# Reading the interface of a minibinder against a Lactobacillus DUF4160 protein

The target, a DUF4160 domain-containing protein from Lactobacillus: MPKLFMIGAFAIYFWSNESGEPVHVHVAPKRPSSHSVKFWITQDGQVVLANNNLHLSQHEINFLSRYISLQTKYICEKWKEQFGELTFYC

The starting binder, 88 residues long: SSSASEERNELMTFFFEVLWSLAKEGVPPDQLAPALARAFREYERERGVASRLVRKFIRALERQGGFESIDDAIDFFIAFMAAEAEDD

Predicted complex (target, then binder):
């Protein structure tokens, strides 16, 4: 079940085969895609841009980051449900 | 319960949707509060469901009058939602 949220024209999600990876989400237009923006979720509940492969503007990145930061507890809950553990890039 | 949690998520998503739309239209920060309040009144009317949380937020926006930036509006929303969670 890869999609967590829709905001604007963006889907926010993680893949079902991310076992063993630090907690993160992808952002892509309309639906999940291999071409996406990636954010790490930190251990203290912050959001860090991993890459901006869609070349979104700084305003778009800030907007998405602020929205995702409000959802970090929910994201971690869903990640733990899917993969059984939480690890963090930072 | 789960219904209350869904309402809060809907409010959060709608706030960001409207804010995104207003920012893309070029609405200046000092006009965001009344624009957001109008959007939430329309949201309430279209759904046909009165919500205490939505009505409280509309009143808070009306008292605010304006924001210094888009981030200020987001901070305002976060503070509002945090205060409402503590009142339960």
């Amino acid at each position: 079940m890869p999609k967590l949220f829709m905001i604007g024209a963006f889907a926010i999600y993680f893949w079902s085969n991310e076992s063993g990876e630090p907690v993160h989400v992808h952002v892509a237009p309309k639906r999940p895609s291999s071409h996406s923006v990636k954010f790490w979720i930190t251990q203290d509940g912050q959001v860090v841009l991993a890459n901006n492969n869609l070349h979104l503007s700084q305003h778009e990145i800030n907007f998405l980051s602020r929205y995702i930061s409000l959802q970090t507890k929910y994201i971690c809950e869903k990640w733990k449900e899917q993969f059984g553990e939480l690890t963090f890039y930072c | 319960s789960s219904s209350a949690s869904e309402e809060r998520n809907e409010l959060m998503t709608f706030f960001f949707e409207v804010l995104w739309s207003l920012a893309k239209e070029g609405v200046p920060p000092d006009q965001l509060a009344p624009a957001l309040a109008r959007a939430f009144r329309e949201y309430e009317r279209e759904r046909g469901v009165a919500s205490r949380l939505v009505r409280k937020f509309i009143r808070a926006l009306e008292r605010q009058g304006g924001f210094e930036s888009i981030d200020d509006a987001i901070d305002f929303f976060i503070a509002f939602m945090a205060a409402e969670a503590e009142d339960d």

The site centres on a helical stretch of the target carrying Glu60, Asn62, Phe63, Arg66, Tyr67 and Leu70, with Ile7, Gly8 and Phe10 on neighbouring strands and a loop. The binder meets it with helices 1 and 4. None of these binders has been made or assayed, so all structures and outcomes are computed.

Each round applies one or two swaps to the reference, meaning the best design so far. Swapped positions always belong to the binder.

## Round 1: positions 20 and 71

Isoleucine goes in place of Trp20, which rests against the target's Phe10, Glu60 and Phe63, and tyrosine in place of Asp71, which hydrogen-bonds to target Asn62 and forms a salt bridge with Arg66. The pair is predicted to be very harmful. No reliable complex emerges. A large ring and a negative charge disappear together, so either could be responsible.

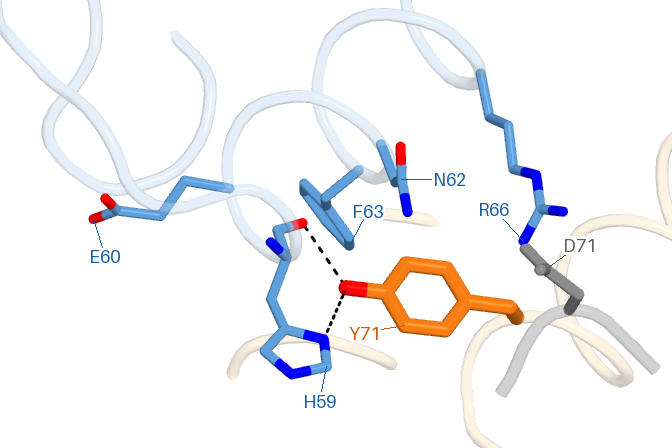
Tyrosine in place of Asp71 near target Asn62 and Arg66, with the old side chain gray, the new one orange and the target's residues blue. Dashes in these pictures mark polar contacts in a single prediction; some don't hold up in repeat predictions, and the text doesn't count them.

## Round 2: positions 17 and 71

Here we have arginine in place of Glu17, which touches target Ile7 and hydrogen-bonds to the Gly8 backbone, and glutamate in place of Asp71, the partner of target Asn62 and Arg66. The variant is far inferior by the score. Its placement is uncertain. Glutamate keeps the charge but reaches further, while arginine reverses a charge; the effects cannot be separated.

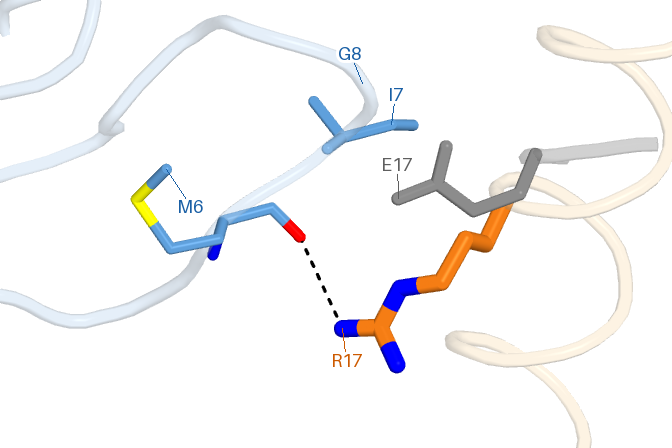
Arginine in place of Glu17, beside target Met6, Ile7 and Gly8.

## Round 3: positions 12 and 13

Tyrosine goes in place of both Met12, which leans on target Leu70, and Thr13, which hydrogen-bonds to target Tyr67. The modelled interface deteriorates sharply. There is no dependable pose to inspect, though two adjacent rings may simply be too bulky.

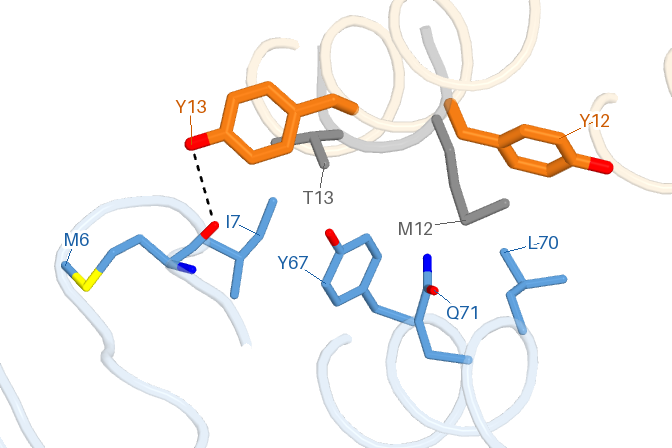
Tyrosines in place of Met12 and Thr13, near target Tyr67, Leu70 and Gln71.

## Round 4: position 71

This round puts valine in place of Asp71, whose carboxylate engages target Asn62 and Arg66. It is predicted to bind much worse. The binder finds no convincing position, plausibly because valine can supply neither the hydrogen bond nor the salt bridge.

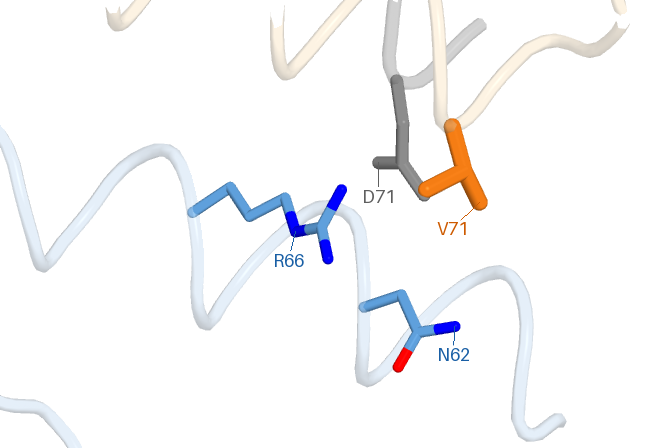
Valine in place of Asp71, with target Asn62 and Arg66.

## Round 5: position 74

Next is glutamine in place of the binder's Ile74, which lies against target Arg66. By the score, this is greatly inferior. The docking becomes unreliable. Arginine has a hydrocarbon stem beneath its charged tip, and a compact nonpolar residue probably covers it better than an amide does.

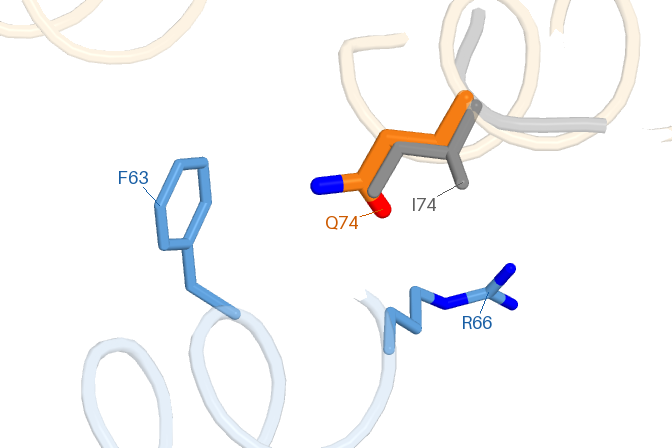
Glutamine in place of Ile74, with target Phe63 and Arg66.

## Round 6: position 16

Tyrosine goes in place of Phe16, which nestles among target Ile7, Phe63, Arg66, Tyr67 and Leu70. The swap is predicted to be severely harmful. No trustworthy arrangement results. The only addition is a hydroxyl, which suggests this largely nonpolar pocket lacks the room or a bonding partner for it.

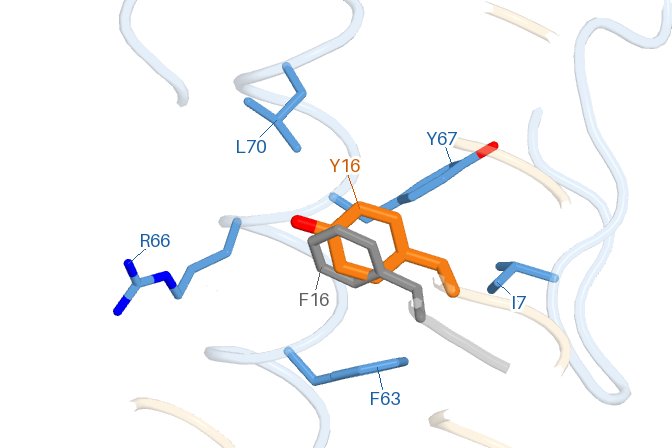
Tyrosine in place of Phe16, among target Ile7, Phe63, Arg66, Tyr67 and Leu70.

## Round 7: position 71

Now glycine stands in place of Asp71, the residue linked to target Asn62 and Arg66. The modelled interface deteriorates badly. Again the pose is unresolved. Glycine cannot crowd anything, so together with valine it points to the missing carboxylate, though glycine may also loosen the helix.

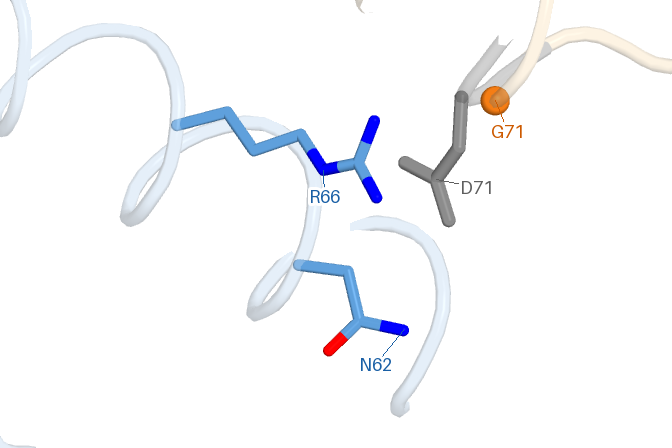
Glycine in place of Asp71, with target Asn62 and Arg66.

## Round 8: positions 9 and 12

Arginine goes in place of Asn9, which only grazes target Gln71, and isoleucine in place of Met12, the neighbour of target Leu70. This design is predicted to bind much better and becomes the reference.

Arg9 lies against target Tyr74, and Ile12 touches target Tyr67, Leu70 and Gln71. The binder's Thr13 also gains packing with target Tyr67, and its Phe77 with target Leu70. A snugger fit along the target helix is a reasonable explanation, although this round cannot divide the credit between the swaps.

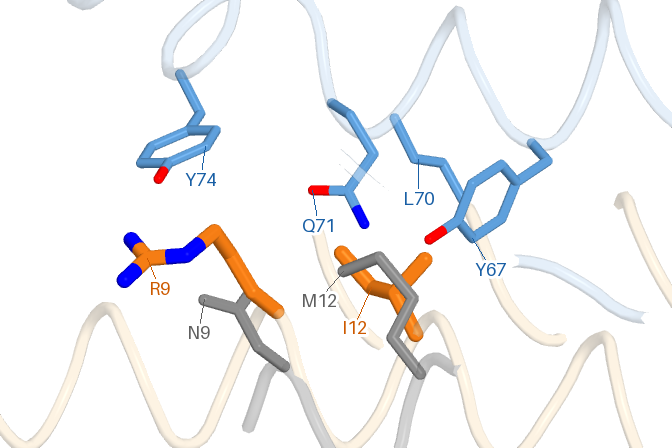
Isoleucine in place of Met12 and arginine in place of Asn9, along target Tyr67, Leu70, Gln71 and Tyr74.

## Round 9: position 16

With Arg9 and Ile12 carried forward, valine goes in place of Phe16, still seated between target Ile7 and the helix bearing Phe63. The result is far inferior by the score. The complex is poorly defined, probably because valine leaves much of the pocket empty.

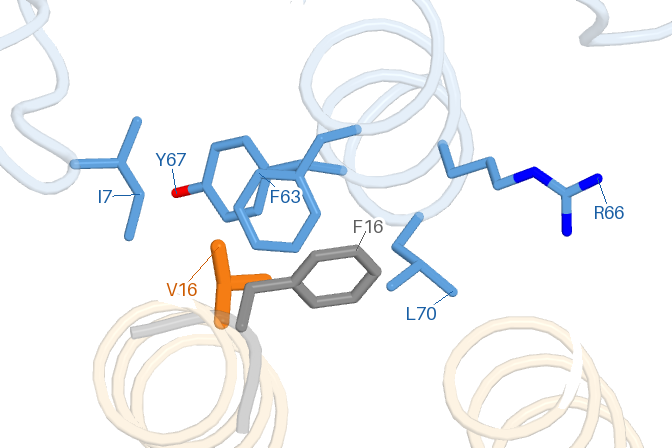
Valine in place of Phe16, among target Ile7, Phe63, Arg66, Tyr67 and Leu70.

## Round 10: position 16

Leucine is tried in place of Phe16, whose neighbours include the target rings Phe63 and Tyr67. Predicted binding is much worse. No credible pose is found. Leucine is larger than valine and also nonpolar, so the pocket seems to need the size and flat shape of a phenyl ring.

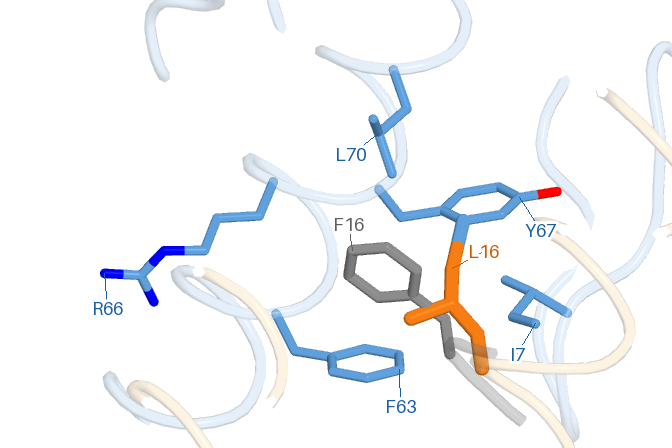
Leucine in place of Phe16, among target Ile7, Phe63, Arg66, Tyr67 and Leu70.

## Round 11: positions 16 and 75

This round combines tyrosine in place of the pocket residue Phe16 with glycine in place of Asp75, which forms another salt bridge to target Arg66. The modelled interface deteriorates greatly. The binder has no settled placement. Tyr16 alone had that effect on the starting design, so we learn little about Asp75.

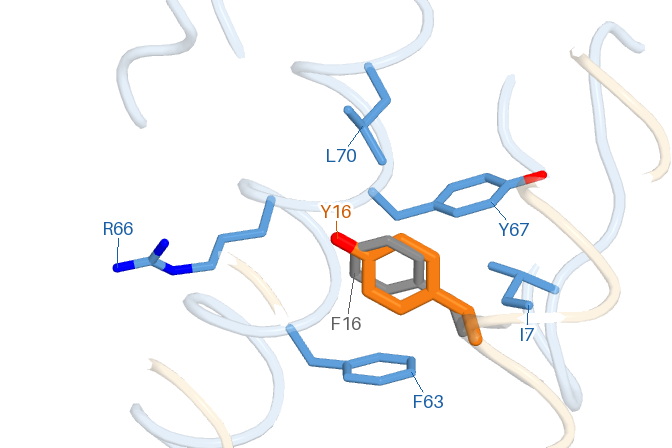
Tyrosine in place of Phe16, surrounded by target Ile7, Phe63, Arg66, Tyr67 and Leu70.

## Round 12: positions 16 and 20

Tryptophan goes in place of Phe16 in its pocket, and valine in place of Trp20, which in this reference touches target Glu60 and Phe63. Together they are predicted to be very harmful.

Trp16 keeps the old neighbours and adds a hydrogen bond to the target's Phe63 backbone, while Val20 touches target Gly8 and Phe63. However, binder Thr13 loses its packing on target Tyr67, and binder Asp71 its bond to target Asn62. The larger ring may shift the helices, or valine may cover too little surface.

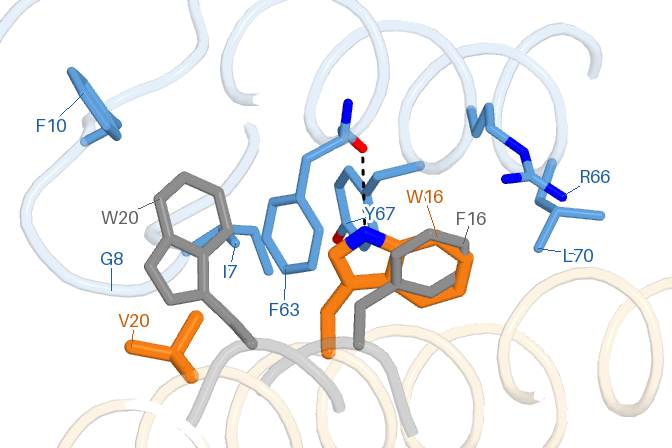
Tryptophan in place of Phe16 and valine in place of Trp20, near target Ile7, Gly8, Phe63 and Tyr67.

## Round 13: positions 9 and 17

Leucine goes in place of Arg9, which rests on target Tyr74, and isoleucine in place of Glu17, the contact for target Ile7 and the Gly8 backbone. The variant is predicted to bind far worse.

Leu9 meets target Phe5 instead, Ile17 merely brushes target Ile7 and Gly8, and binder Thr13 no longer packs against target Tyr67. Isoleucine's side chain cannot hydrogen-bond to the target backbone, a plausible cost, but Leu9 may share the blame.

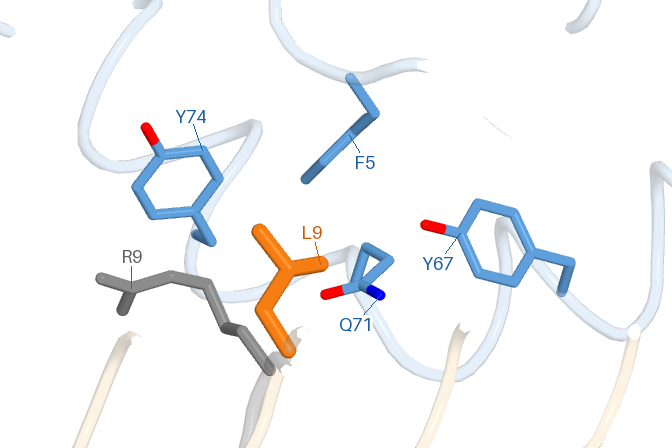
Leucine in place of Arg9, near target Phe5, Tyr67, Gln71 and Tyr74.

## Round 14: position 74

Here tryptophan sits in place of the binder's Ile74, the residue alongside target Arg66. The score rates it far inferior.

Trp74 spreads over target Asn62, Phe63 and Arg66, and binder Ile78 also reaches Arg66, but binder Asp71 loses its hydrogen bond to target Asn62. The ring may be disturbing that polar contact. Taken with glutamine, this suggests the position needs both nonpolar character and modest size.

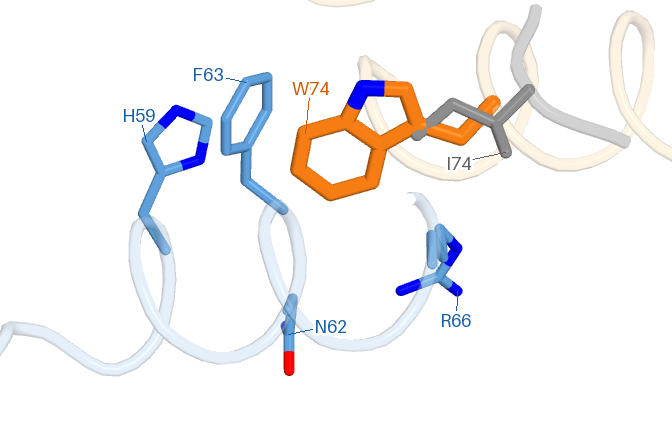
Tryptophan in place of Ile74, with target His59, Asn62, Phe63 and Arg66.

## Round 15: positions 12 and 71

Phenylalanine goes in place of Ile12, which contacts target Tyr67, Leu70 and Gln71, and glutamine in place of binder Asp71, the partner of target Asn62 and Arg66. The prediction is for much worse binding. No pose can be trusted. Glutamine lacks the charge for a salt bridge and the ring may crowd position 12; either could suffice.

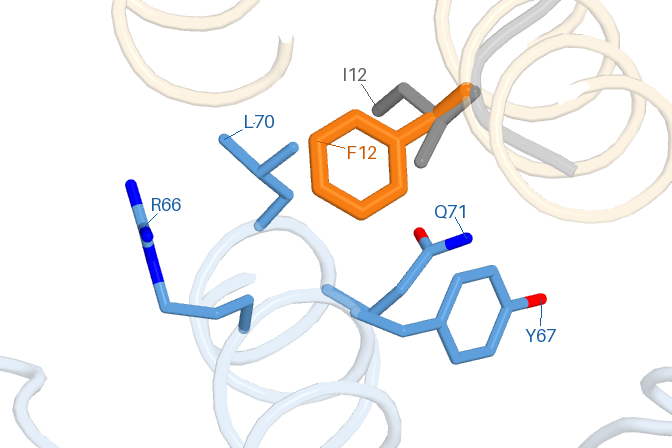
Phenylalanine in place of Ile12 near target Tyr67, Leu70 and Gln71, with the variant laid onto the earlier design's pose.

## Round 16: position 20

Methionine goes in place of Trp20, which lies against target Glu60 and Phe63. The swap is predicted to be harmless, with no clear gain, so the reference keeps tryptophan.

Met20 touches target Gly8 and Phe63. A long, flexible nonpolar chain can apparently cover Phe63 well enough without a ring.

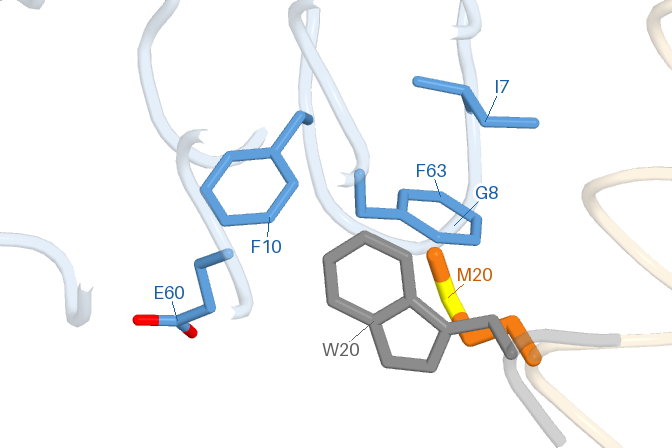
Methionine in place of Trp20, near target Gly8, Phe10, Glu60 and Phe63.

## Round 17: position 9

This round has serine in place of Arg9, the neighbour of target Tyr74. The two designs are about level by the score, and Arg9 stays.

Ser9 still touches target Tyr74 and hydrogen-bonds to target Gln71 through both backbone and side chain. Binder Ser5 gains a hydrogen bond to target Glu77, and binder Thr13 one to target Gln71. These bonds bring no net benefit, perhaps because they only offset the lost arginine. Its dispensability hints that Ile12 matters more in round 8.

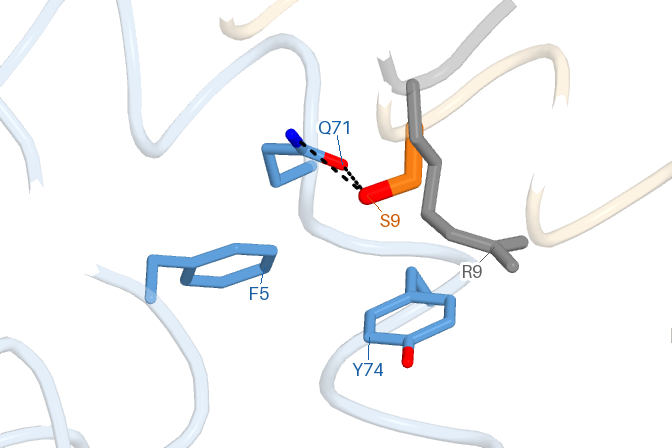
Serine in place of Arg9, with target Phe5, Gln71 and Tyr74.

## Round 18: position 17

Asparagine goes in place of Glu17, which touches target Ile7 and hydrogen-bonds to the Gly8 backbone. The modelled interface clearly improves, and this becomes the reference.

Asn17 keeps the contact with target Ile7 and hydrogen-bonds to the backbones of both Met6 and Gly8. Binder Trp20 now also packs against target Gly8. An amide can both donate and accept hydrogen bonds, which probably suits this exposed backbone better than a carboxylate does.

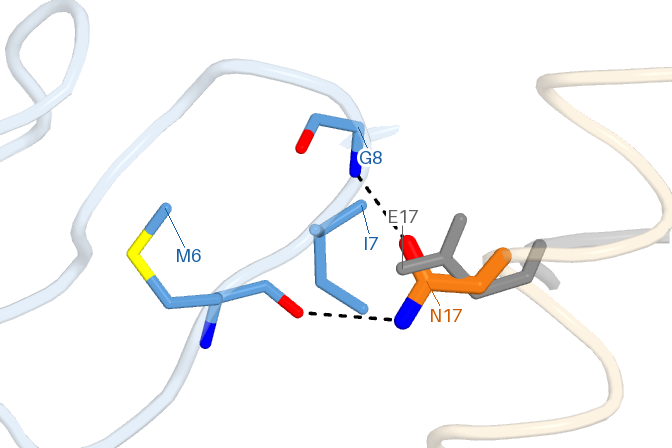
Asparagine in place of Glu17, beside target Met6, Ile7 and Gly8.

## The best design and what the target wants

The best design overall comes from round 18: SSSASEERRELITFFFNVLWSLAKEGVPPDQLAPALARAFREYERERGVASRLVRKFIRALERQGGFESIDDAIDFFIAFMAAEAEDD

It carries Arg9, Ile12 and Asn17, is far superior to the start by the score, and has a confidently predicted interface.

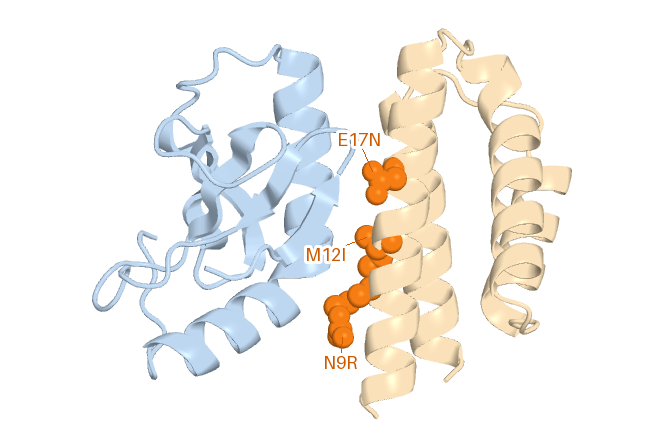
The final complex, with the target pale blue, the binder pale orange and side chains that differ from the start as orange spheres.

The predictions favor a nonpolar core built around phenylalanine at binder position 16, facing target Phe63, Arg66, Tyr67 and Leu70. Isoleucine suits position 12, beside target Tyr67 and Leu70, and tryptophan or methionine at 20 covers target Phe63. On helix 4, they favor aspartate at 71 for target Asn62 and Arg66, with compact, nonpolar isoleucine at 74. Binder Asp75 adds a salt bridge to target Arg66, though its value is never tested alone.

At the edges, the predictions favor a short amide at 17 to pair with the target backbone, and accept arginine or serine at 9. They argue against shrinking or hydroxylating Phe16, removing the carboxylate at 71, and putting a polar or bulky residue at 74. Rings at 12 and 13, and tryptophan at 16, also look risky, although they appear only in paired swaps.